The target is a Rap1a immunity protein domain-containing protein from Alphaproteobacteria.

Target sequence, possibly a single domain of the protein: MRKWERGAVFAAFIAILNLTADSTPASADWLRGHRVMAQCELDASRADWTFCDGYVTGVAESLKLGGAICPPGEMDPKNLAKITLEYMRAHEEILHQVSFALAGRALKQAYPCEPKQH

Starting nanobody, numbered sequentially along the chain: EVQLVESGGGLVQPGGSLRLSCAASGSISSFFLTAWYRQAPGKGRELVAGIFSDGYTFYADSVKGRFTISRDNAKNTLYLQMNSLRPEDTAVYYCAFRRRRGSRYTTITYWGQGTLVTVSS

This is the structural model for those sequences.
């Protein structure tokens, strides 16, 4: 009986540590996808893309400088915002994740660098 | 196809309250965004408030603190509680339900017919 209890406690302790490491304060300190999407939806409804254009363009320029996206020419901020908003609309299940990661996925999908995997 | 029917509009004095309802003919939980828009005479249609499928709510700055969006998935109904109404809130209010169309990144929006809210002394 004691051997099984020690094994179960040890396994639960390891599992708890892994869960807490995965759930640490990144979500508390980071702009989440819901908040960016909500503001982009508000911007789109007014035909005033000020926040959404600025946010997504900043993400795109960071990724371009880092070589993570390869746009074919100058990026149009309104097109970047629309690409990102459409991605978020299609991926509602991950909207509570960090918004930089979501916008990054949208932009990497739209402007992949060679070689493509498909 | 989903049909949306708004109700609860009417004439109210400044400072008054109204509660709008939007009844859907199908499951409201299948939509990633359910929202209220409004259109004042001579103006464009603007987003007022929304609620995502996971319950996250948001509001336009002009109504924050006065309006409360909510939904009842069992009744397939979206609500907008409007308090401290102002003449500037006068508009036709529309509910809008948005979901993905098939497996692609395209979306479709279903609109109600609208309900008139008039705020005047």
């Amino acid at each position: 009986m004691r051997k099984w209890e020690r094994g179960a406690v040890f396994a639960a302790f390891i599992a708890i540590l892994n869960l807490t490491a995965d759930s640490t304060p990144a979500s508390a300190d980071w702009l989440r996808g819901h908040r960016v999407m909500a503001q982009c939806e508000l911007d789109a409804s007014r035909a005033d893309w000020t926040f959404c254009d600025g946010y997504v363009t900043g993400v795109a320029e960071s990724l371009k400088l880092g070589g993570a996206i390869c746009p074919p020419g100058e990026m149009d901020p309104k097109n970047l915002a629309k690409i990102t908003l459409e991605y978020m609309r299609a991926h509602e299940e991950i909207l509570h994740q960090v918004s930089f990661a979501l916008a990054g996925r949208a932009l990497k999908q739209a402007y992949p660098c060679e070689p493509k995997q498909h | 196809e989903v049909q949306l029917v708004e109700s609860g509009g009417g004439l109210v004095q400044p400072g008054g309250s109204l509660r709008l309802s939007c009844a859907a003919s199908g499951s409201i939980s299948s939509f990633f965004l359910t929202a209220w828009y409004r259109q004042a005479p001579g103006k464009g249609r603007e987003l007022v408030a929304g609620i995502f499928s996971d319950g996250y709510t948001f509001y336009a700055d002009s109504v924050k603190g006065r309006f409360t969006i909510s939904r009842d998935n069992a009744k397939n109904t979206l609500y907008l509680q409007m308090n401290s109404l102002r003449p500037e809130d006068t508009a036709v209010y529309y509910c809008a339900f948005r979901r993905r169309r098939g497996s692609r990144y395209t979306t479709i929006t279903y609109w109600g017919q609208g309900t008139l809210v008039t705020v005047s002394s």

All structures here are predictions, and each effect on binding is judged from the modelled interface rather than measured.

The first mutant combines F32D, F58I and Y105F, and it ranks worse than the starting nanobody, which remains the working design. In CDR1, F32 lies against the target's M37, R89 and E92, whereas the aspartate ends up at target H34, close to the like charge of target D29. In CDR2, I58 keeps the phenylalanine's contact with target L42 but loses A38. In CDR3, F105 leaves the target's A90 and H91 and only grazes H96. The whole nanobody docks differently, so the loss cannot be assigned to any one mutation.

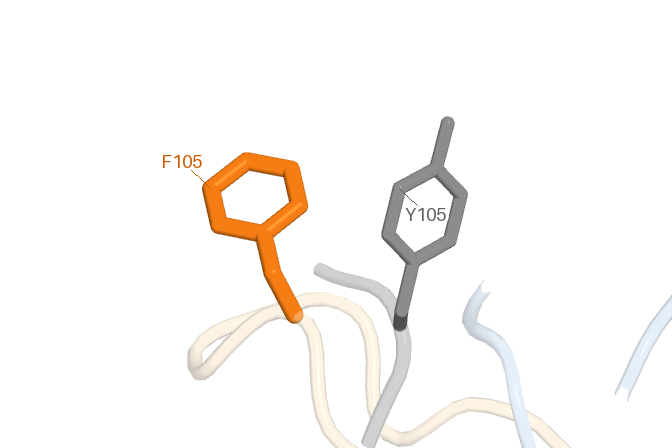
Y105F, with the old binder laid onto the new pose, the old side chain gray and the new one orange; target residues, blue in close-ups, are too distant to be drawn here. Dashes in these pictures mark polar contacts in a single prediction; a bond that most other predictions lack is treated as absent in the text.

F32N on its own comes out ahead in the prediction. The asparagine gives up the ring's contacts with target M37 and R89, but stays against E92 and now hydrogen-bonds to it. An amide can donate a hydrogen bond to a carboxylate without bringing a negative charge of its own, which probably suits this spot better than a phenyl ring does. F32N joins the working design.

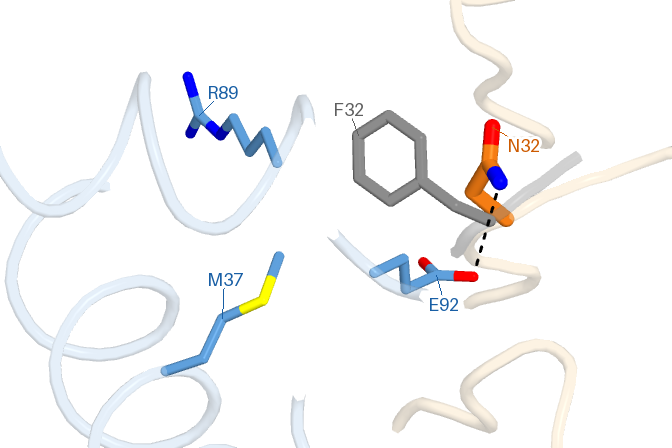
F32N with target residues M37, R89 and E92.

Y56D, in CDR2, ranks far worse. The tyrosine rests against H34 and R35 on a target helix, and with aspartate in its place the nanobody can no longer be positioned reliably. An acid near histidine and arginine looks reasonable on paper, but the broad ring surface may be worth more than any charge pairing. Without a trustworthy structure, that remains a guess.

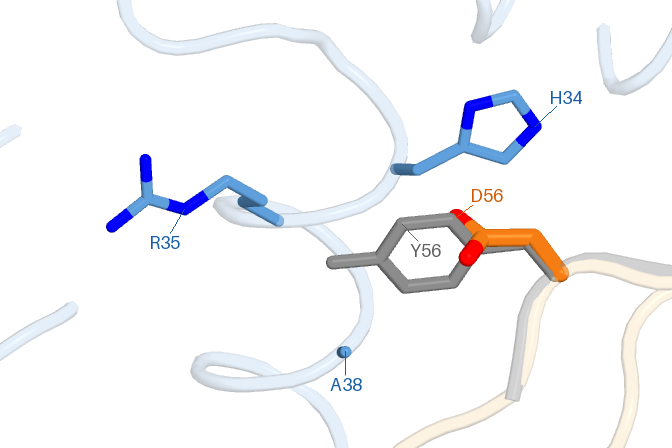
Y56D, laid onto the earlier design's pose, beside target H34, R35 and A38.

In CDR3, R100H is predicted to strengthen binding. The arginine lies against target A90, hydrogen-bonds to its backbone and forms a salt bridge with E93. Histidine exchanges all of that for a hydrogen bond to the backbone of target R89. Meanwhile the binder's R104 settles against A90 and hydrogen-bonds to that residue's backbone and to target H91. The gain plausibly comes from the shorter side chain making room for R104, so that both loop positions engage the target. R100H is carried forward alongside F32N.

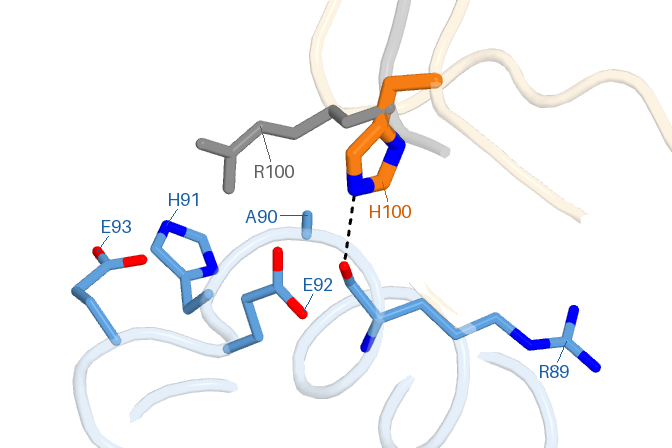
R100H and the target stretch from R89 to E93.

The triple mutant F52D, Y59A and Y105M falls far behind the working design. The binder's F52 covers target M37 and A38, while the aspartate only brushes H34 and L95. Position 59 has just a glancing contact with target L42, whether it is tyrosine or alanine. Y105, which now leans on target A90 and hydrogen-bonds to Q109, gives way to a methionine with no stable partner. Placing a charge over a nonpolar patch and losing the tyrosine's contacts could both be costly, but this mutant does not separate them.

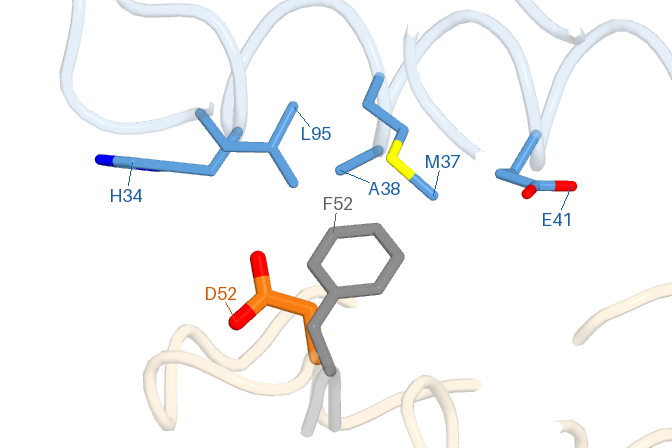
F52D among target residues H34, M37, A38, E41 and L95.

With L33M, in CDR1, the ranking is essentially unchanged. The leucine makes no lasting contact with the target, and the longer, more flexible methionine reaches target E41. Touching a glutamate without pairing its charge apparently adds little, and the working design keeps its leucine.

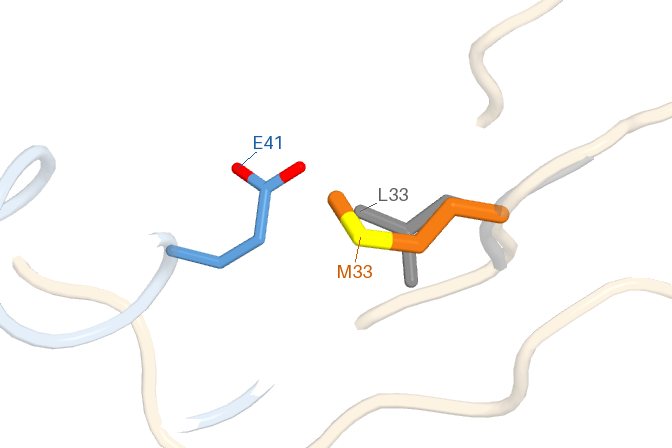
L33M next to target E41.

Y105Q is computed to be unfavorable. Glutamine keeps neither the tyrosine's packing against target A90 nor its hydrogen bond to Q109. The effect spreads to the binder's neighboring R104, which loses its hydrogen bond to the A90 backbone and its hold on target H91. Glutamine can form hydrogen bonds, but it seems to lack the reach and rigid surface that seat this part of CDR3.

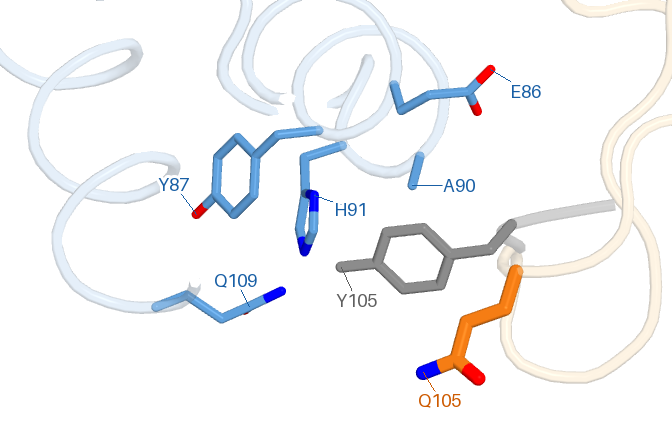
Y105Q with target E86, Y87, A90, H91 and Q109.

R104S is predicted to weaken binding sharply. In the working design, this arginine lies along target A90 and H91, hydrogen-bonds to H91 and the A90 backbone, and forms a salt bridge with E93. Serine, short and uncharged, holds on to none of them. The binder's H100 picks up a contact with A90, which is evidently a poor substitute for a side chain that supplies packing, hydrogen bonding and charge together.

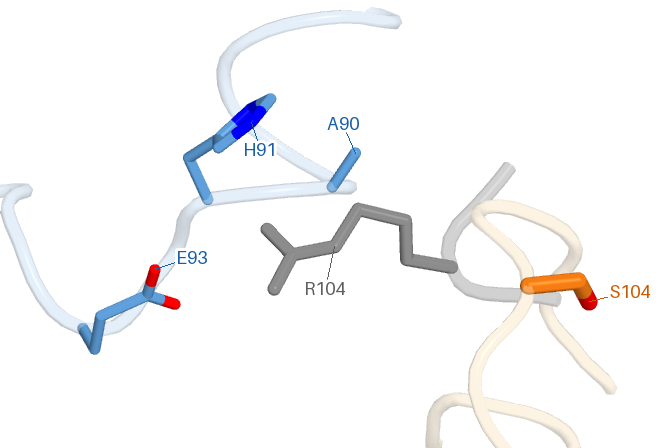
R104S beside target A90, H91 and E93.

Y105M, this time alone, ranks worse. The methionine just skims target A90, and the tyrosine's hydrogen bond to Q109 is gone. A new contact between the binder's H100 and target R89 does not make up the difference. Hydrophobic bulk by itself therefore appears insufficient at position 105.

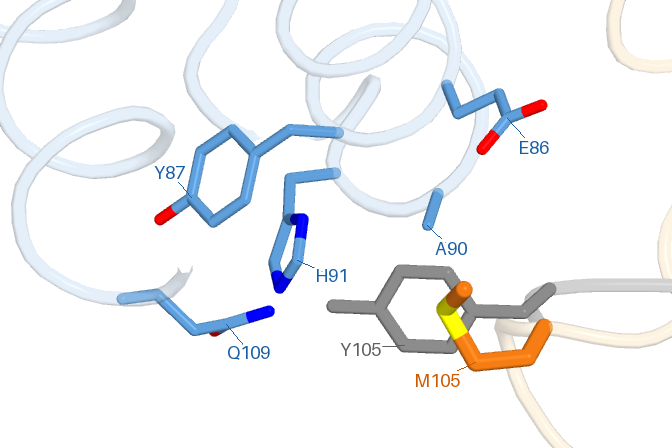
Y105M and the target's E86, Y87, A90, H91 and Q109.

The Y105H mutant comes out behind in the prediction. Histidine finds no consistent contact where tyrosine reaches target A90 and Q109. Within the loop, H100 gains packing against target R89 and A90, but R104 lets go of A90 and loses its hydrogen bond to H91. A smaller aromatic ring seems unable to span the same distance, and, as with glutamine, the neighboring arginine suffers too.

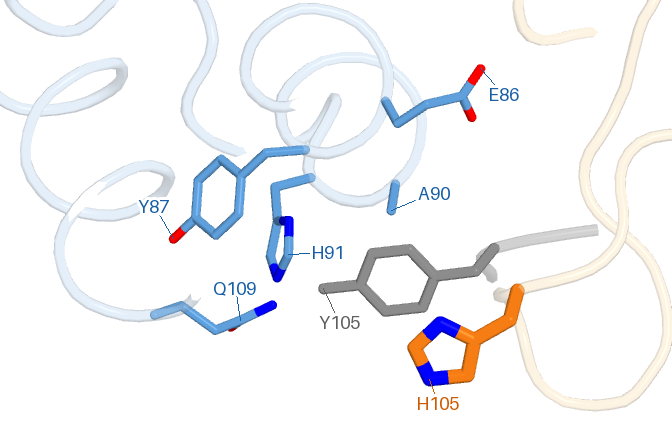
Y105H shown with target residues E86, Y87, A90, H91 and Q109.

Back in CDR2, F58T is computed to be strongly unfavorable. The phenylalanine sits on a nonpolar patch formed by target A38 and L42. With threonine, the nanobody shifts and position 58 makes only faint contact with target H34 and R35. The binder's L33 and Y37 move in on the vacated patch, but its N32 loses the hydrogen bond to E92, and its framework residue L47 comes off target E41 and L42. This suggests that the ring helps set the placement of the whole nanobody.

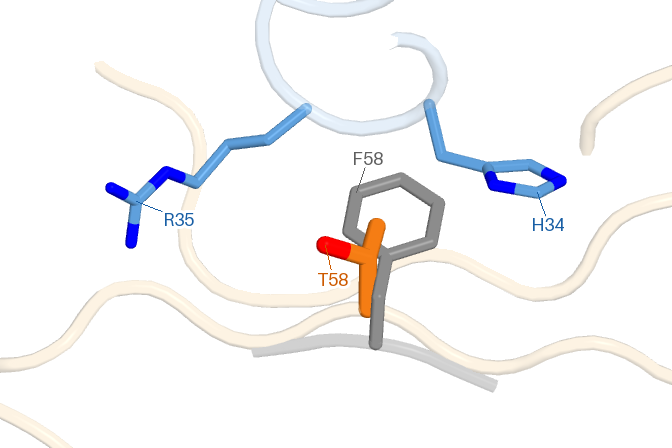
F58T, with the old binder laid onto the new pose, near target H34 and R35.

F58Y ranks far worse than the working design. Only a hydroxyl is added to the ring that covers target A38 and L42, yet the prediction no longer settles on a dependable binding arrangement. There may be no room for the hydroxyl, or no partner for it once buried, but there are no reliable new contacts to test either idea.

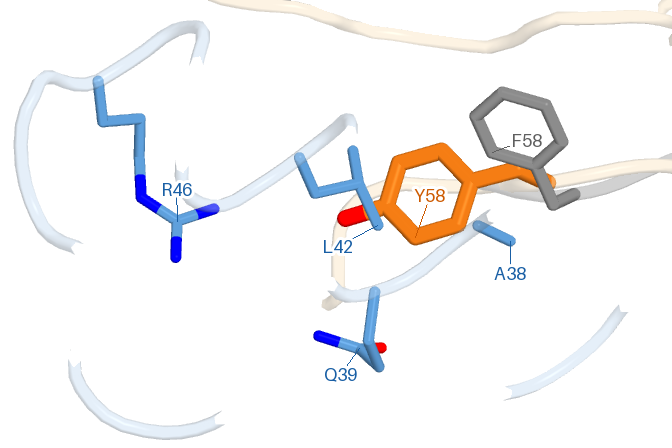
F58Y, laid onto the earlier design's pose, with target A38, Q39, L42 and R46.

R104Y leaves the design far behind in the prediction. Tyrosine makes only marginal contact with target A90 and replaces neither the arginine's hydrogen bonds nor its salt bridge to E93, although the binder's Y105 gains some packing against target H91. Since a small polar residue and a large aromatic one both fare badly, the position probably depends on arginine's charge and flexible reach more than on size.

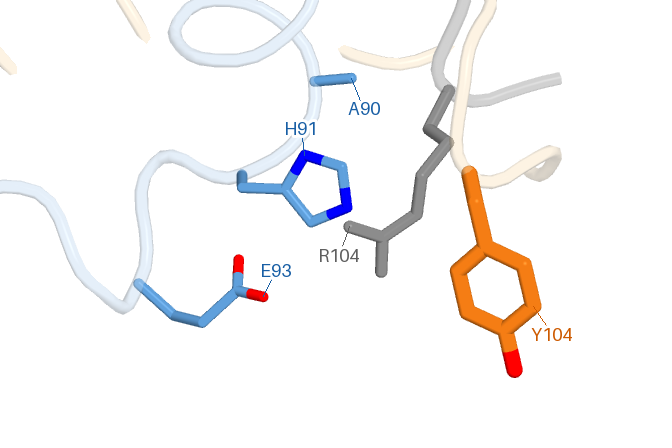
R104Y with the target's A90, H91 and E93.

Together, L33M, F52L and S53R are computed to be favorable. M33 again reaches target E41, which the leucine does not. L52 gives up the phenylalanine's packing against target M37 and A38, keeping only light contact with H34, M37 and L95. At position 53, the serine's hydrogen bond to target E92 becomes a salt bridge, with the arginine also lying against that glutamate. Elsewhere in the binder, N32 loses its packing against E92 while keeping the hydrogen bond, and R104 drops its hydrogen bond to target H91.

The new charge pair is the most appealing explanation, given that L33M alone is neutral, but neither S53R nor F52L is tested separately. All three mutations enter the working design.

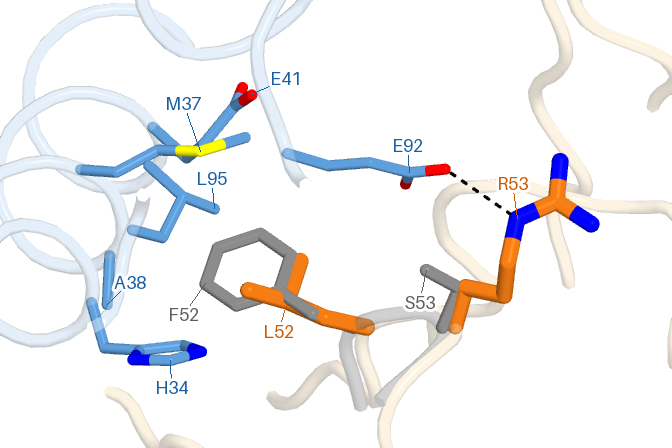
F52L and S53R with target H34, M37, A38, E41, E92 and L95.

Combining L52F, Y56I and Y105Q is predicted to weaken binding greatly. The restored F52 sits against target H34, M37 and A38, a fuller contact than leucine makes, and I56 meets H34 as the tyrosine does. Q105, however, loses the hydrogen bond to target Q109 and hardly reaches A90, while the binder's R104 loses both its A90 backbone hydrogen bond and its E93 salt bridge. The disturbance in CDR3 resembles that from Y105Q alone, though the other mutations may contribute.

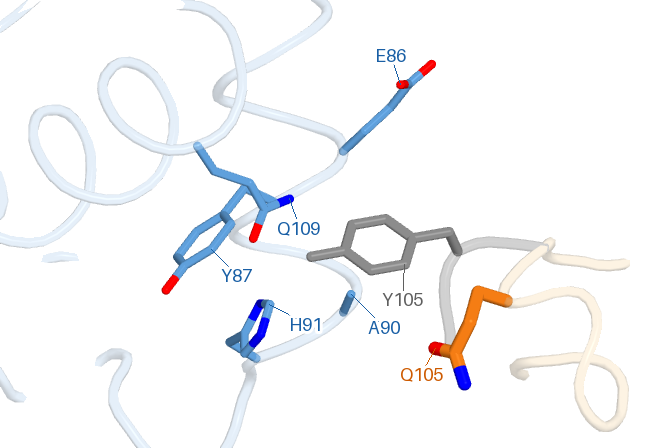
Y105Q in the triple mutant, with target E86, Y87, A90, H91 and Q109.

Y56I by itself ranks worse. Both side chains lie against target H34, and the binder even regains N32's packing against E92 and R104's hydrogen bond to H91, so the contacts do not explain the result. Perhaps a flat ring fits the histidine better than a branched aliphatic group does. The loss is smaller than in the preceding triple mutant, which suggests that Y56I accounts for only part of that drop.

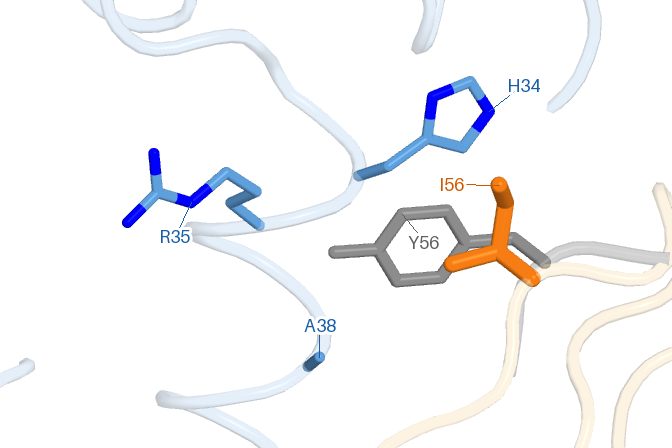
Y56I beside target H34, R35 and A38.

R98Y, in CDR3, comes out far behind. The arginine forms a salt bridge with target E41 and lies against target R89, despite their like charges. Tyrosine removes that possible repulsion, but it also forfeits the salt bridge and scarcely meets R89. Further along the binder's loop, H100 gains contact with target A90 while R104 loses its hold on A90 and E93. The pairing with E41 appears to outweigh the nearby positive charge, and it may help position the rest of CDR3.

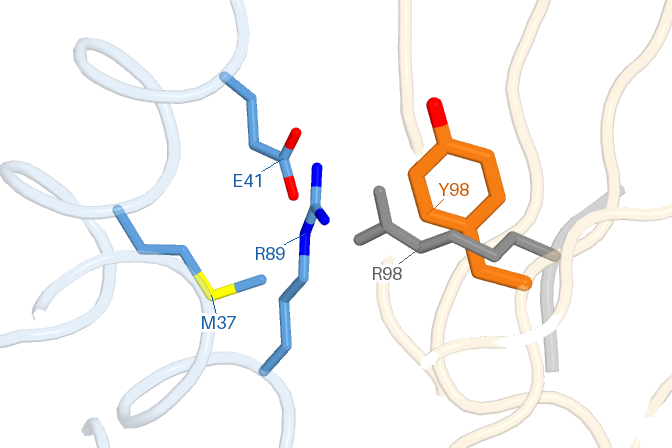
R98Y with target residues M37, E41 and R89.

The best design overall carries F32N, L33M, F52L, S53R and R100H. It ranks far better than the starting nanobody, and its interface is predicted with confidence.

Final sequence: EVQLVESGGGLVQPGGSLRLSCAASGSISSFNMTAWYRQAPGKGRELVAGILRDGYTFYADSVKGRFTISRDNAKNTLYLQMNSLRPEDTAVYYCAFRRHRGSRYTTITYWGQGTLVTVSS

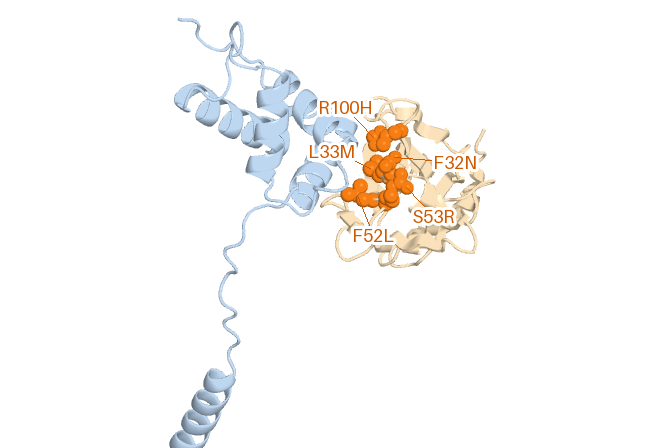
The final complex, with the target pale blue, the binder pale orange and the side chains that differ from the start as orange spheres.

Against this target, the predictions favor a binder that meets the exposed glutamates with arginines: R98 for target E41, R104 for E93 and R53 for E92. Single mutations support the first two, whereas R53 is favored only as part of a combination. Around these charge pairs, compact polar side chains do well, with asparagine at binder position 32 bonding to target E92, and histidine at 100 bonding to the R89 backbone while apparently leaving A90 accessible to R104.

The predictions also favor particular aromatic residues on the binder: phenylalanine at 58 over target A38 and L42, tyrosine at 56 against H34, and tyrosine at 105 spanning A90 and Q109. The binder's L47, at target E41, L42 and S45, and its D54, at H34, complete the interface but are never varied. There is more latitude at position 33, which takes leucine or methionine, and at 52, where leucine is accepted alongside M33 and R53.

The changes to avoid are those that remove the arginine at 98 or 104, put an acidic or branched residue at 56, or replace tyrosine 105 with something shorter or more flexible. At 58, the predictions disfavor both shrinking the side chain and adding so much as a hydroxyl to it.